Minibinder variants against a DUF2508 family protein from Bacillaceae

Target, the DUF2508 family protein: MLFRKKHKIRYAENLRLFEQLEKQKSQVDSEKQLIKRSIDPSDDVLNRAKVTEAIYSFLLREARERRASKDTL

Starting binder: SSISELFEELRERIGSGAPDAAAIALQYLSSAAKKSAEKAEEALRKILSSSSPEEVAKEAAEKVRREGKSPEEALEEVLREN

The predicted pose of the binder on its target:
Amino acid sequence: MLFRKKHKIRYAENLRLFEQLEKQKSQVDSEKQLIKRSIDPSDDVLNRAKVTEAIYSFLLREARERRASKDTL
Amino acid sequence: SSISELFEELRERIGSGAPDAAAIALQYLSSAAKKSAEKAEEALRKILSSSSPEEVAKEAAEKVRREGKSPEEALEEVLREN
């Protein structure tokens, strides 16, 4: 019982994590395209892309650590 | 501090045991970043200035789950209350 409940909670949390990862990857790609099409992108546009990439990097590290730390309970 | 260092601090203080809380905090920061990089950094520094970013993010996640609020609304309410 407790192990099945823990796995359900962890599975749901992982799904939200992976959904957010996909959302942020899409945003990173969108911002790269904006910069690529810009002749002279503003500092704000460039800095927003850096923030989005930092968010994606955070989520990617979380996802990798969850795969590496197998939930064997 | 660079933005990368601030995100590393956030990761340490929220911890890996609360991925739903982390996802909520990051969605809030992503929404701020859509407005401007300055807004995103301001939001990140506000979360980090709280006594417990982990508890702030966990409480916001509970508001999202229980009350159906957006991550942005939930986190702003928790930060205002703390």
């Amino acid at each position: 019982m407790l192990f099945r409940k823990k796995h359900k909670i962890r599975y749901a949390e992982n799904l939200r994590l992976f959904e957010q990862l996909e959302k942020q990857k899409s945003q990173v790609d969108s911002e790269k395209q904006l910069i690529k099409r810009s002749i002279d992108p503003s500092d704000d546009v460039l800095n927003r892309a850096k923030v989005t990439e930092a968010i994606y990097s955070f989520l990617l590290r979380e996802a990798r650590e969850r795969r590496a730390s197998k939930d064997t309970l | 501090s660079s933005i990368s260092e601030l995100f590393e601090e956030l990761r340490e203080r929220i911890g890996s045991g609360a991925p739903d809380a982390a996802a909520i905090a990051l969605q809030y920061l992503s929404s701020a970043a859509k407005k401007s990089a300055e807004k995103a950094e301001e939001a990140l520094r506000k979360i980090l200035s709280s006594s417990s970013p982990e508890e702030v993010a966990k409480e916001a996640a509970e508001k999202v789950r229980r009350e159906g609020k957006s991550p942005e609304e939930a986190l702003e309410e928790v930060l205002r209350e703390n």

All structures and outcomes below were predicted computationally, and none was tested by experiment.

Round 1. The binder replacements were Ala22 to Gly and Ala33 to Ile, both in helix 2. Ala22 had grazed target Phe58, and Ala33 had rested on target Val51. The pair was predicted to impair binding severely, and no reliable complex emerged. Glycine may have loosened the helix, or isoleucine may have crowded Val51.

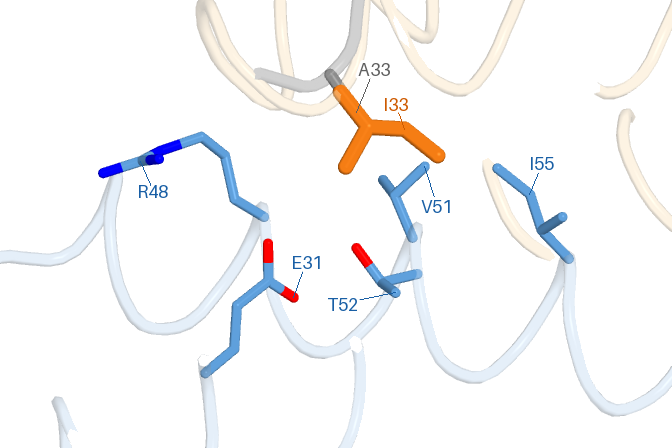
Ala33 to Ile, overlaid on the starting pose, with the old side chain gray, the new one orange, and target residues including Arg48, Val51 and Ile55 blue. Only one of the repeated predictions is pictured each time, with dashes for its possible hydrogen bonds; only those that persist from model to model count as bonds in the text.

Round 2. In helix 3, Ala37 to Pro changed a residue that lay against target Asn47 and Arg48 and hydrogen-bonded through its backbone to Asp44. This was predicted to be very harmful. The binder could not be placed with confidence, plausibly because proline lacks the backbone NH to donate to Asp44.

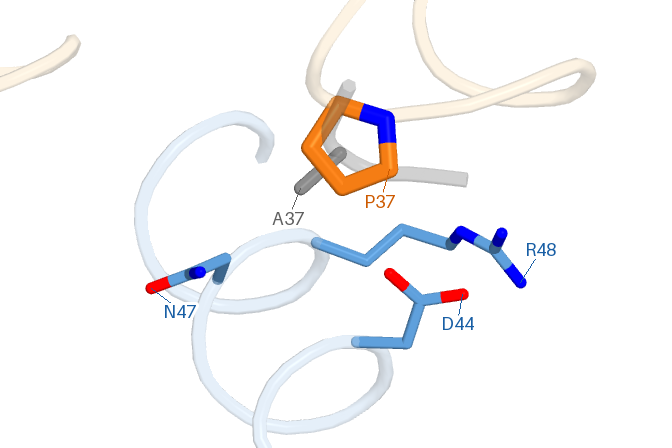
Ala37 to Pro beside target Asp44, Asn47 and Arg48.

Round 3. Ala23 to Gln lengthened a helix 2 residue that had only brushed target Gln20. It was predicted to improve binding, and the variant became the reference, the design to beat. Gln23 leaned on target Leu17 and Gln20 and hydrogen-bonded to Gln20 and the Arg16 backbone, apparently filling space that alanine left empty.

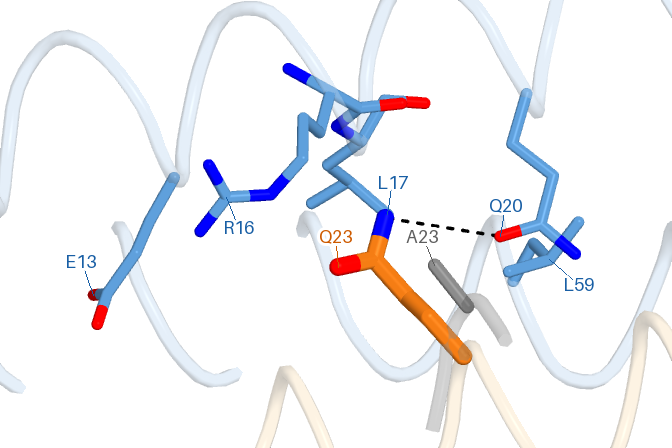
Ala23 to Gln with target Arg16, Leu17 and Gln20.

Round 4. Gln23 to Ala, undoing that replacement, was combined with Leu26 to Ala in helix 2. Leu26 had contacted target Ile55, Phe58 and Leu59. The combination was predicted to be helpful and became the reference. Ala23 made only glancing contacts and Ala26 kept just Leu59, but binder Ile14, Ser16 and Pro19 reached target Phe58, Glu65 and Leu17, respectively. A smaller residue at 26 probably let the binder settle differently.

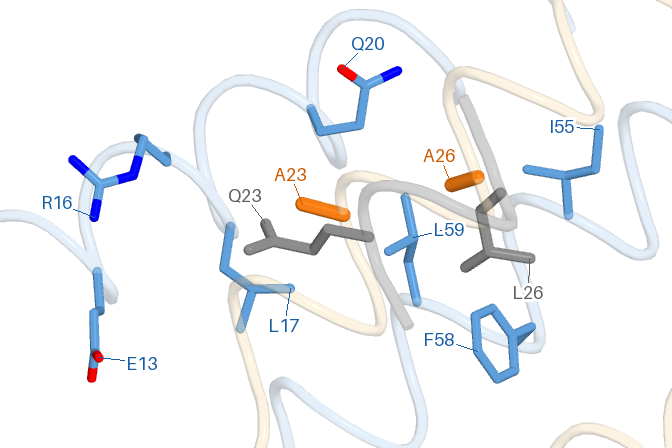
Gln23 to Ala and Leu26 to Ala, with target Leu17, Gln20, Ile55, Phe58 and Leu59.

Round 5. Asp20 to His came with Ala37 to His. Asp20, in helix 2, had formed a salt bridge with target Arg16 near Glu13, while Ala37 held target Asp44, Asn47 and Arg48. The pair was predicted to impair binding greatly. His20 touched Glu13 and Arg16 without the salt bridge, and His37 bonded to Asp44 but lost Arg48. Either loss could have mattered.

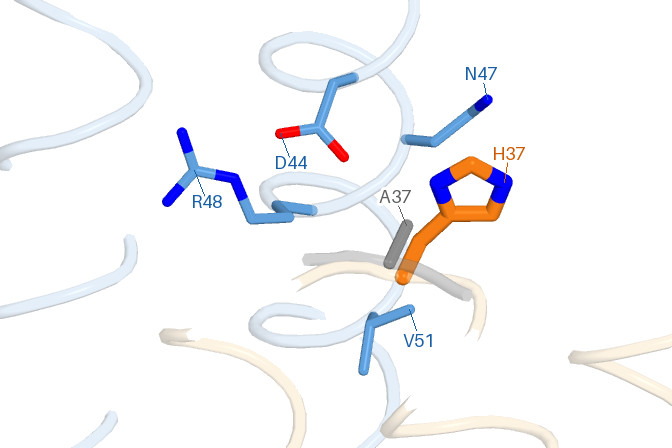
Ala37 to His among target Asp44, Asn47, Arg48 and Val51.

Round 6. Leu10 to Asp altered a helix 1 residue lying against target Phe58. It was predicted to be very harmful, leaving no dependable binding arrangement. Burying a carboxylate against an aromatic ring was probably too costly.

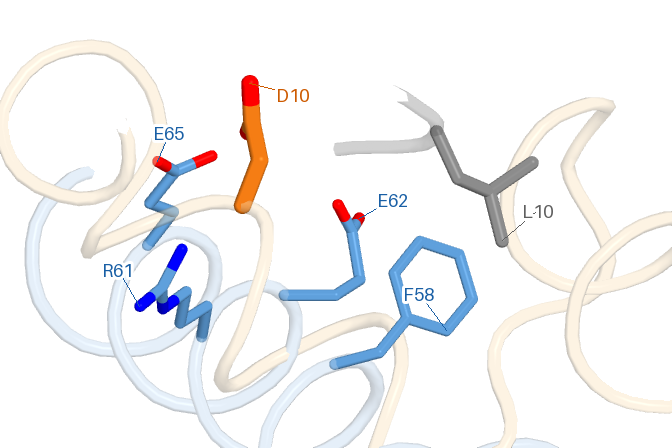
Leu10 to Asp, overlaid on the reference pose, near target Phe58, Arg61 and Glu62.

Round 7. Ala23 to Ile enlarged a residue that skimmed target Arg16, Leu17, Gln20 and Leu59. The replacement was predicted to improve binding and was carried into the reference. Ile23 nestled against Arg16, Leu17 and Gln20. Binder Gln27 gained a hydrogen bond to target Gln20 and Ile14 a backbone one to target Arg61, though Ser16 and Pro19 lost their round 4 gains. As with glutamine, filling this space seemed to help.

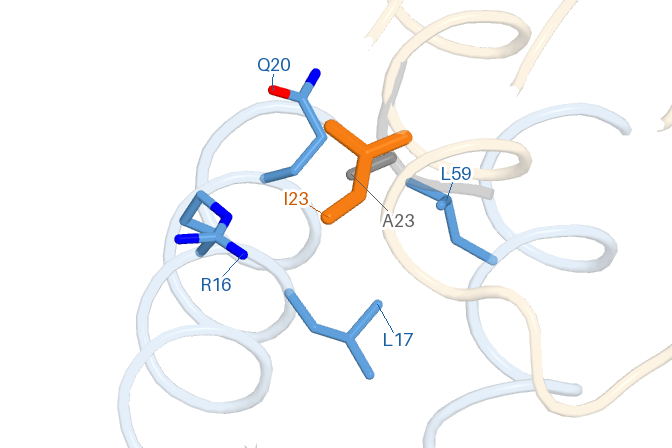
Ala23 to Ile with target Arg16, Leu17, Gln20 and Leu59.

Round 8. Ser16 to Trp, in the loop, was paired with Leu29 to Ile, in helix 2. Ser16 had lightly touched target Arg61, Glu62 and Glu65, and Leu29 had sat on target Ile55. Together they were predicted to be harmless, and the reference stood. Trp16 lay across target Arg61, Glu65 and Ser69, while Ile29 kept Ile55. The added loop contact brought no evident benefit.

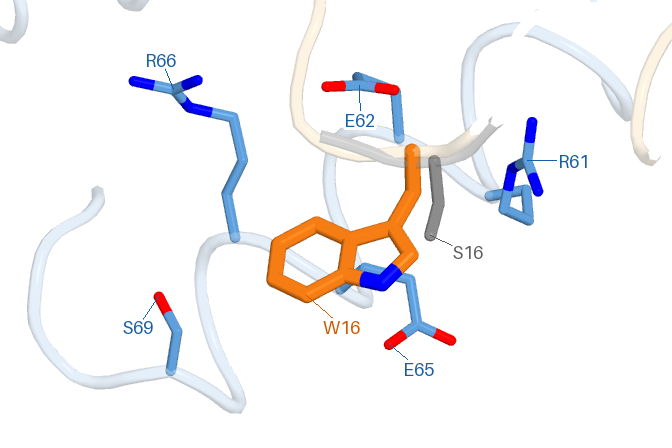
Ser16 to Trp near target Arg61, Glu65 and Ser69.

Round 9. The replacements were Phe7 to His and Ile23 to Ala. Phe7, in helix 1, had covered target Ala54 and Ile55, and Ile23 had met target Arg16, Leu17 and Gln20. They were predicted to impair binding sharply, with no trustworthy complex. Alanine surrendered the gain of round 7, and polar histidine probably suited the nonpolar patch poorly, though its share was not isolated.

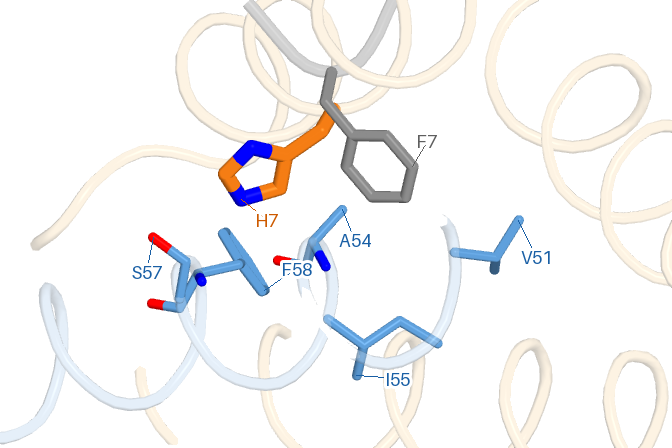
Phe7 to His facing target Val51, Ala54, Ile55 and Phe58.

Round 10. Ala26 to Leu restored the starting residue where alanine touched target Leu59. This was predicted to be harmful. Leu26 regained target Ile55 and Phe58, but binder Ile14 left Phe58, and both Arg11 and Ile14 lost backbone hydrogen bonds with target Arg61. Despite its wider contacts, leucine seemed to prop the end of helix 1 and the loop away from the target.

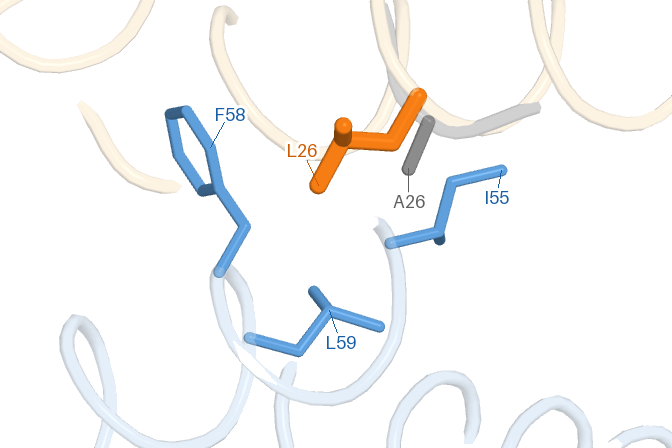
Ala26 to Leu against target Ile55, Phe58 and Leu59.

Round 11. Pro19 to Ala accompanied Leu44 to Ala. Pro19, early in helix 2, had touched target Glu13, whereas Leu44, in helix 3, had no consistent target contact. The pair was predicted to be highly harmful. Ala19 met target Arg66 instead, binder Leu10 came off target Phe58, and the backbone bonds with target Arg61 disappeared. Lost proline rigidity or weaker packing within the binder could have been responsible.

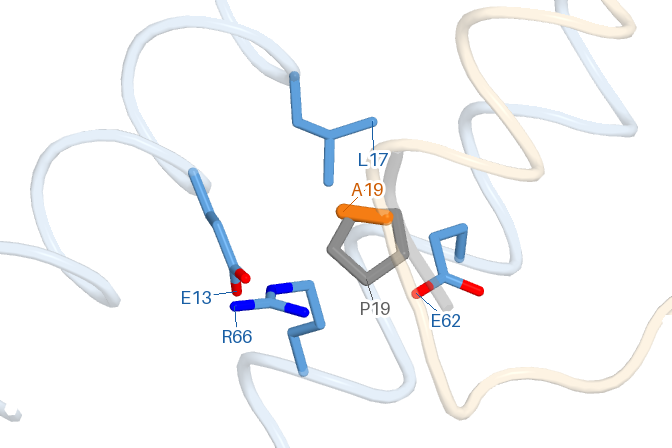
Pro19 to Ala with target Glu13, Leu17, Glu62 and Arg66.

Round 12. Ala26 to Trp and Ala37 to Asn changed the residues facing target Leu59 and the target's Asp44, Asn47 and Arg48 patch, respectively. They were predicted to impair binding severely, and no convincing complex formed. Crowding at either site was plausible, but the effects could not be separated.

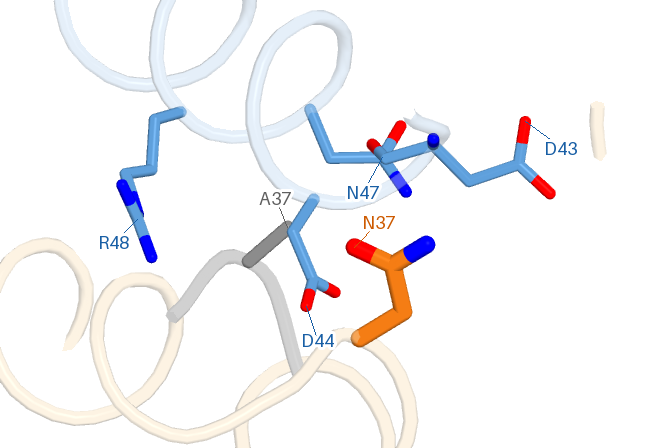
Ala37 to Asn beside target Asp44, Asn47 and Arg48.

Round 13. Asp20 to Tyr was tried with Ala22 to Ile. Asp20 had been salt-bridged to target Arg16, and Ala22 had rested on target Phe58. The pair was predicted to be neutral and was not kept. Tyr20 lay on Arg16, and Ile22 touched target Phe58 and Glu62. Binder Arg11 gained salt bridges with target Glu62 and Glu65, perhaps offsetting the lost Arg16 bridge and backbone bonds with target Arg61.

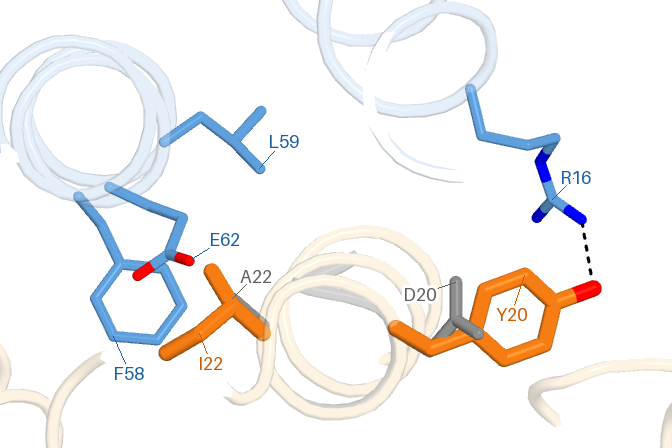
Asp20 to Tyr and Ala22 to Ile, with target Arg16, Phe58 and Glu62.

Round 14. Gly17 to Arg was combined with Ile23 to Trp. Gly17, in the loop, had made a backbone hydrogen bond with target Glu62, and Ile23 had contacted target Arg16, Leu17 and Gln20. The combination was predicted to be very harmful. Arg17 found no lasting partner, Trp23 missed target Leu17, and the backbone bonds with target Arg61 vanished. An oversized ring, a disturbed loop or both may explain this.

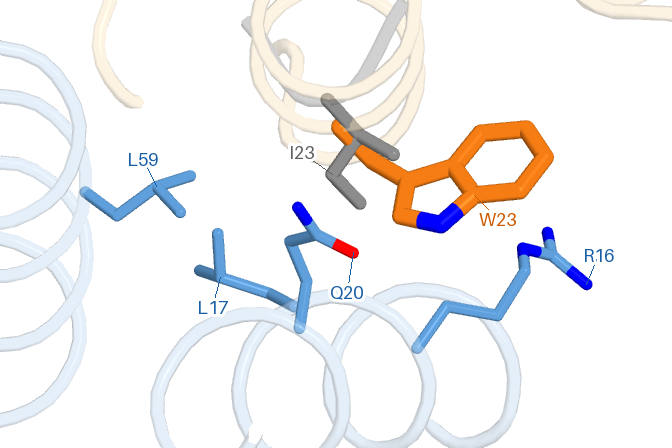
Ile23 to Trp with target Arg16, Leu17 and Gln20.

Round 15. Ala37 to Ile came with Arg65 to Trp. Ala37 had held target Asp44, Asn47 and Arg48, while Arg65, in helix 4, sat near the likewise positive target Arg16. These were predicted to impair binding. Trp65 settled on Arg16, and Ile37 touched target Asn47 and Val51 but lost Asp44 and Arg48. Those losses may have outweighed any relief of charge repulsion, though neither replacement was tried alone.

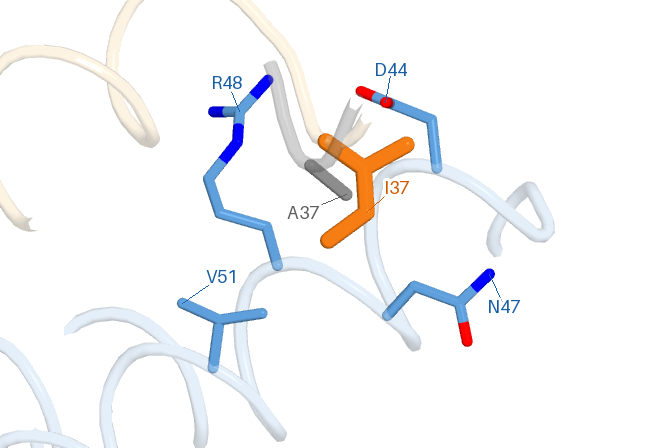
Ala37 to Ile among target Asp44, Asn47, Arg48 and Val51.

Round 16. Gly17 to Asn changed the loop residue whose backbone bonded with target Glu62. It was predicted to be harmless, and the reference stayed. Asn17 only brushed target Glu62 and Arg66, suggesting that the hydrogen bond was dispensable.

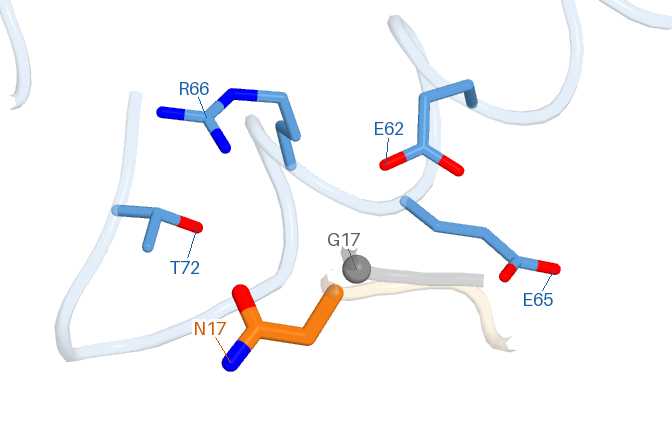
Gly17 to Asn near target Glu62, Glu65 and Arg66.

Round 17. Leu10 to Met exchanged a side chain resting on target Phe58. This was predicted to leave binding about the same and was not adopted. Met10 kept the contact, and binder Phe7 also reached target Val51. Unlike aspartate, methionine presumably preserved the nonpolar cover over the ring.

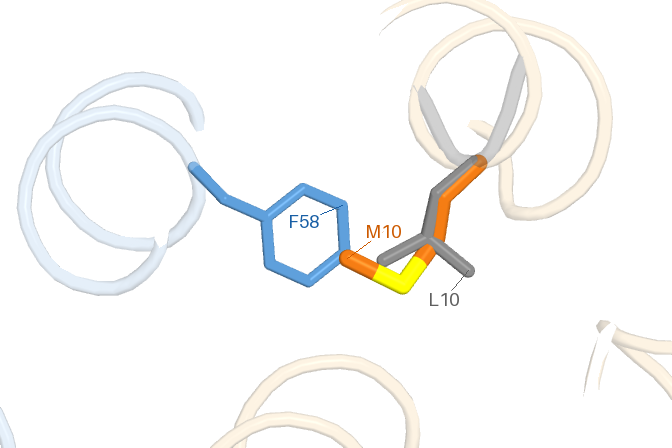
Leu10 to Met beside target Phe58.

The best design overall was the reference from round 7, which differed from the start by Ala23 to Ile and Leu26 to Ala. Together these were predicted to improve binding greatly, and the interface was modelled with confidence.

Final binder: SSISELFEELRERIGSGAPDAAIIAAQYLSSAAKKSAEKAEEALRKILSSSSPEEVAKEAAEKVRREGKSPEEALEEVLREN

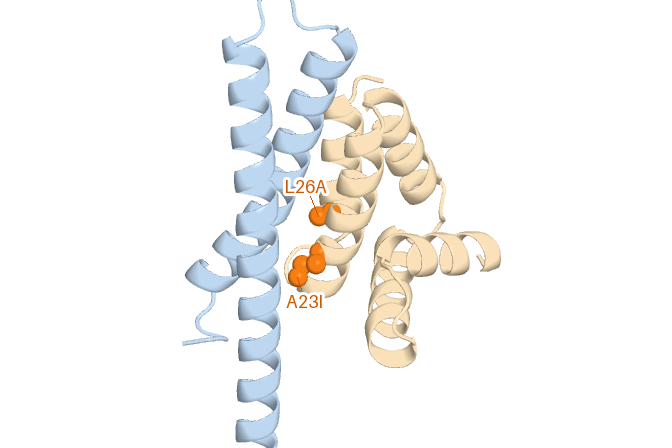
The final complex, with the target pale blue, the binder pale orange, and side chains that differ from the start as orange spheres.

The predictions favored a nonpolar binder face over target Val51, Ala54, Ile55, Phe58 and Leu59, supplied by Ile3, Phe7, Leu10, Ile14, Ala22, Ala26, Leu29 and Ala40. Around it, binder Arg11 and Ile14 made backbone hydrogen bonds with target Arg61, while Asp20, Gln27 and Ser30 paired with target Arg16, Gln20 and Gln24, respectively.

Size preferences depended on the site. Binder position 23 favored a medium side chain, isoleucine or glutamine, that reached target Leu17 and Gln20, whereas position 26 favored alanine over leucine. Position 10 accepted leucine or methionine, and position 37 did best as alanine, its backbone bonded to target Asp44. The predictions argued directly against aspartate at 10, leucine at 26 and proline at 37. With less certainty, because the replacements came in pairs, they also disfavored histidine at 7, tryptophan at 23 or 26, and larger side chains at 37.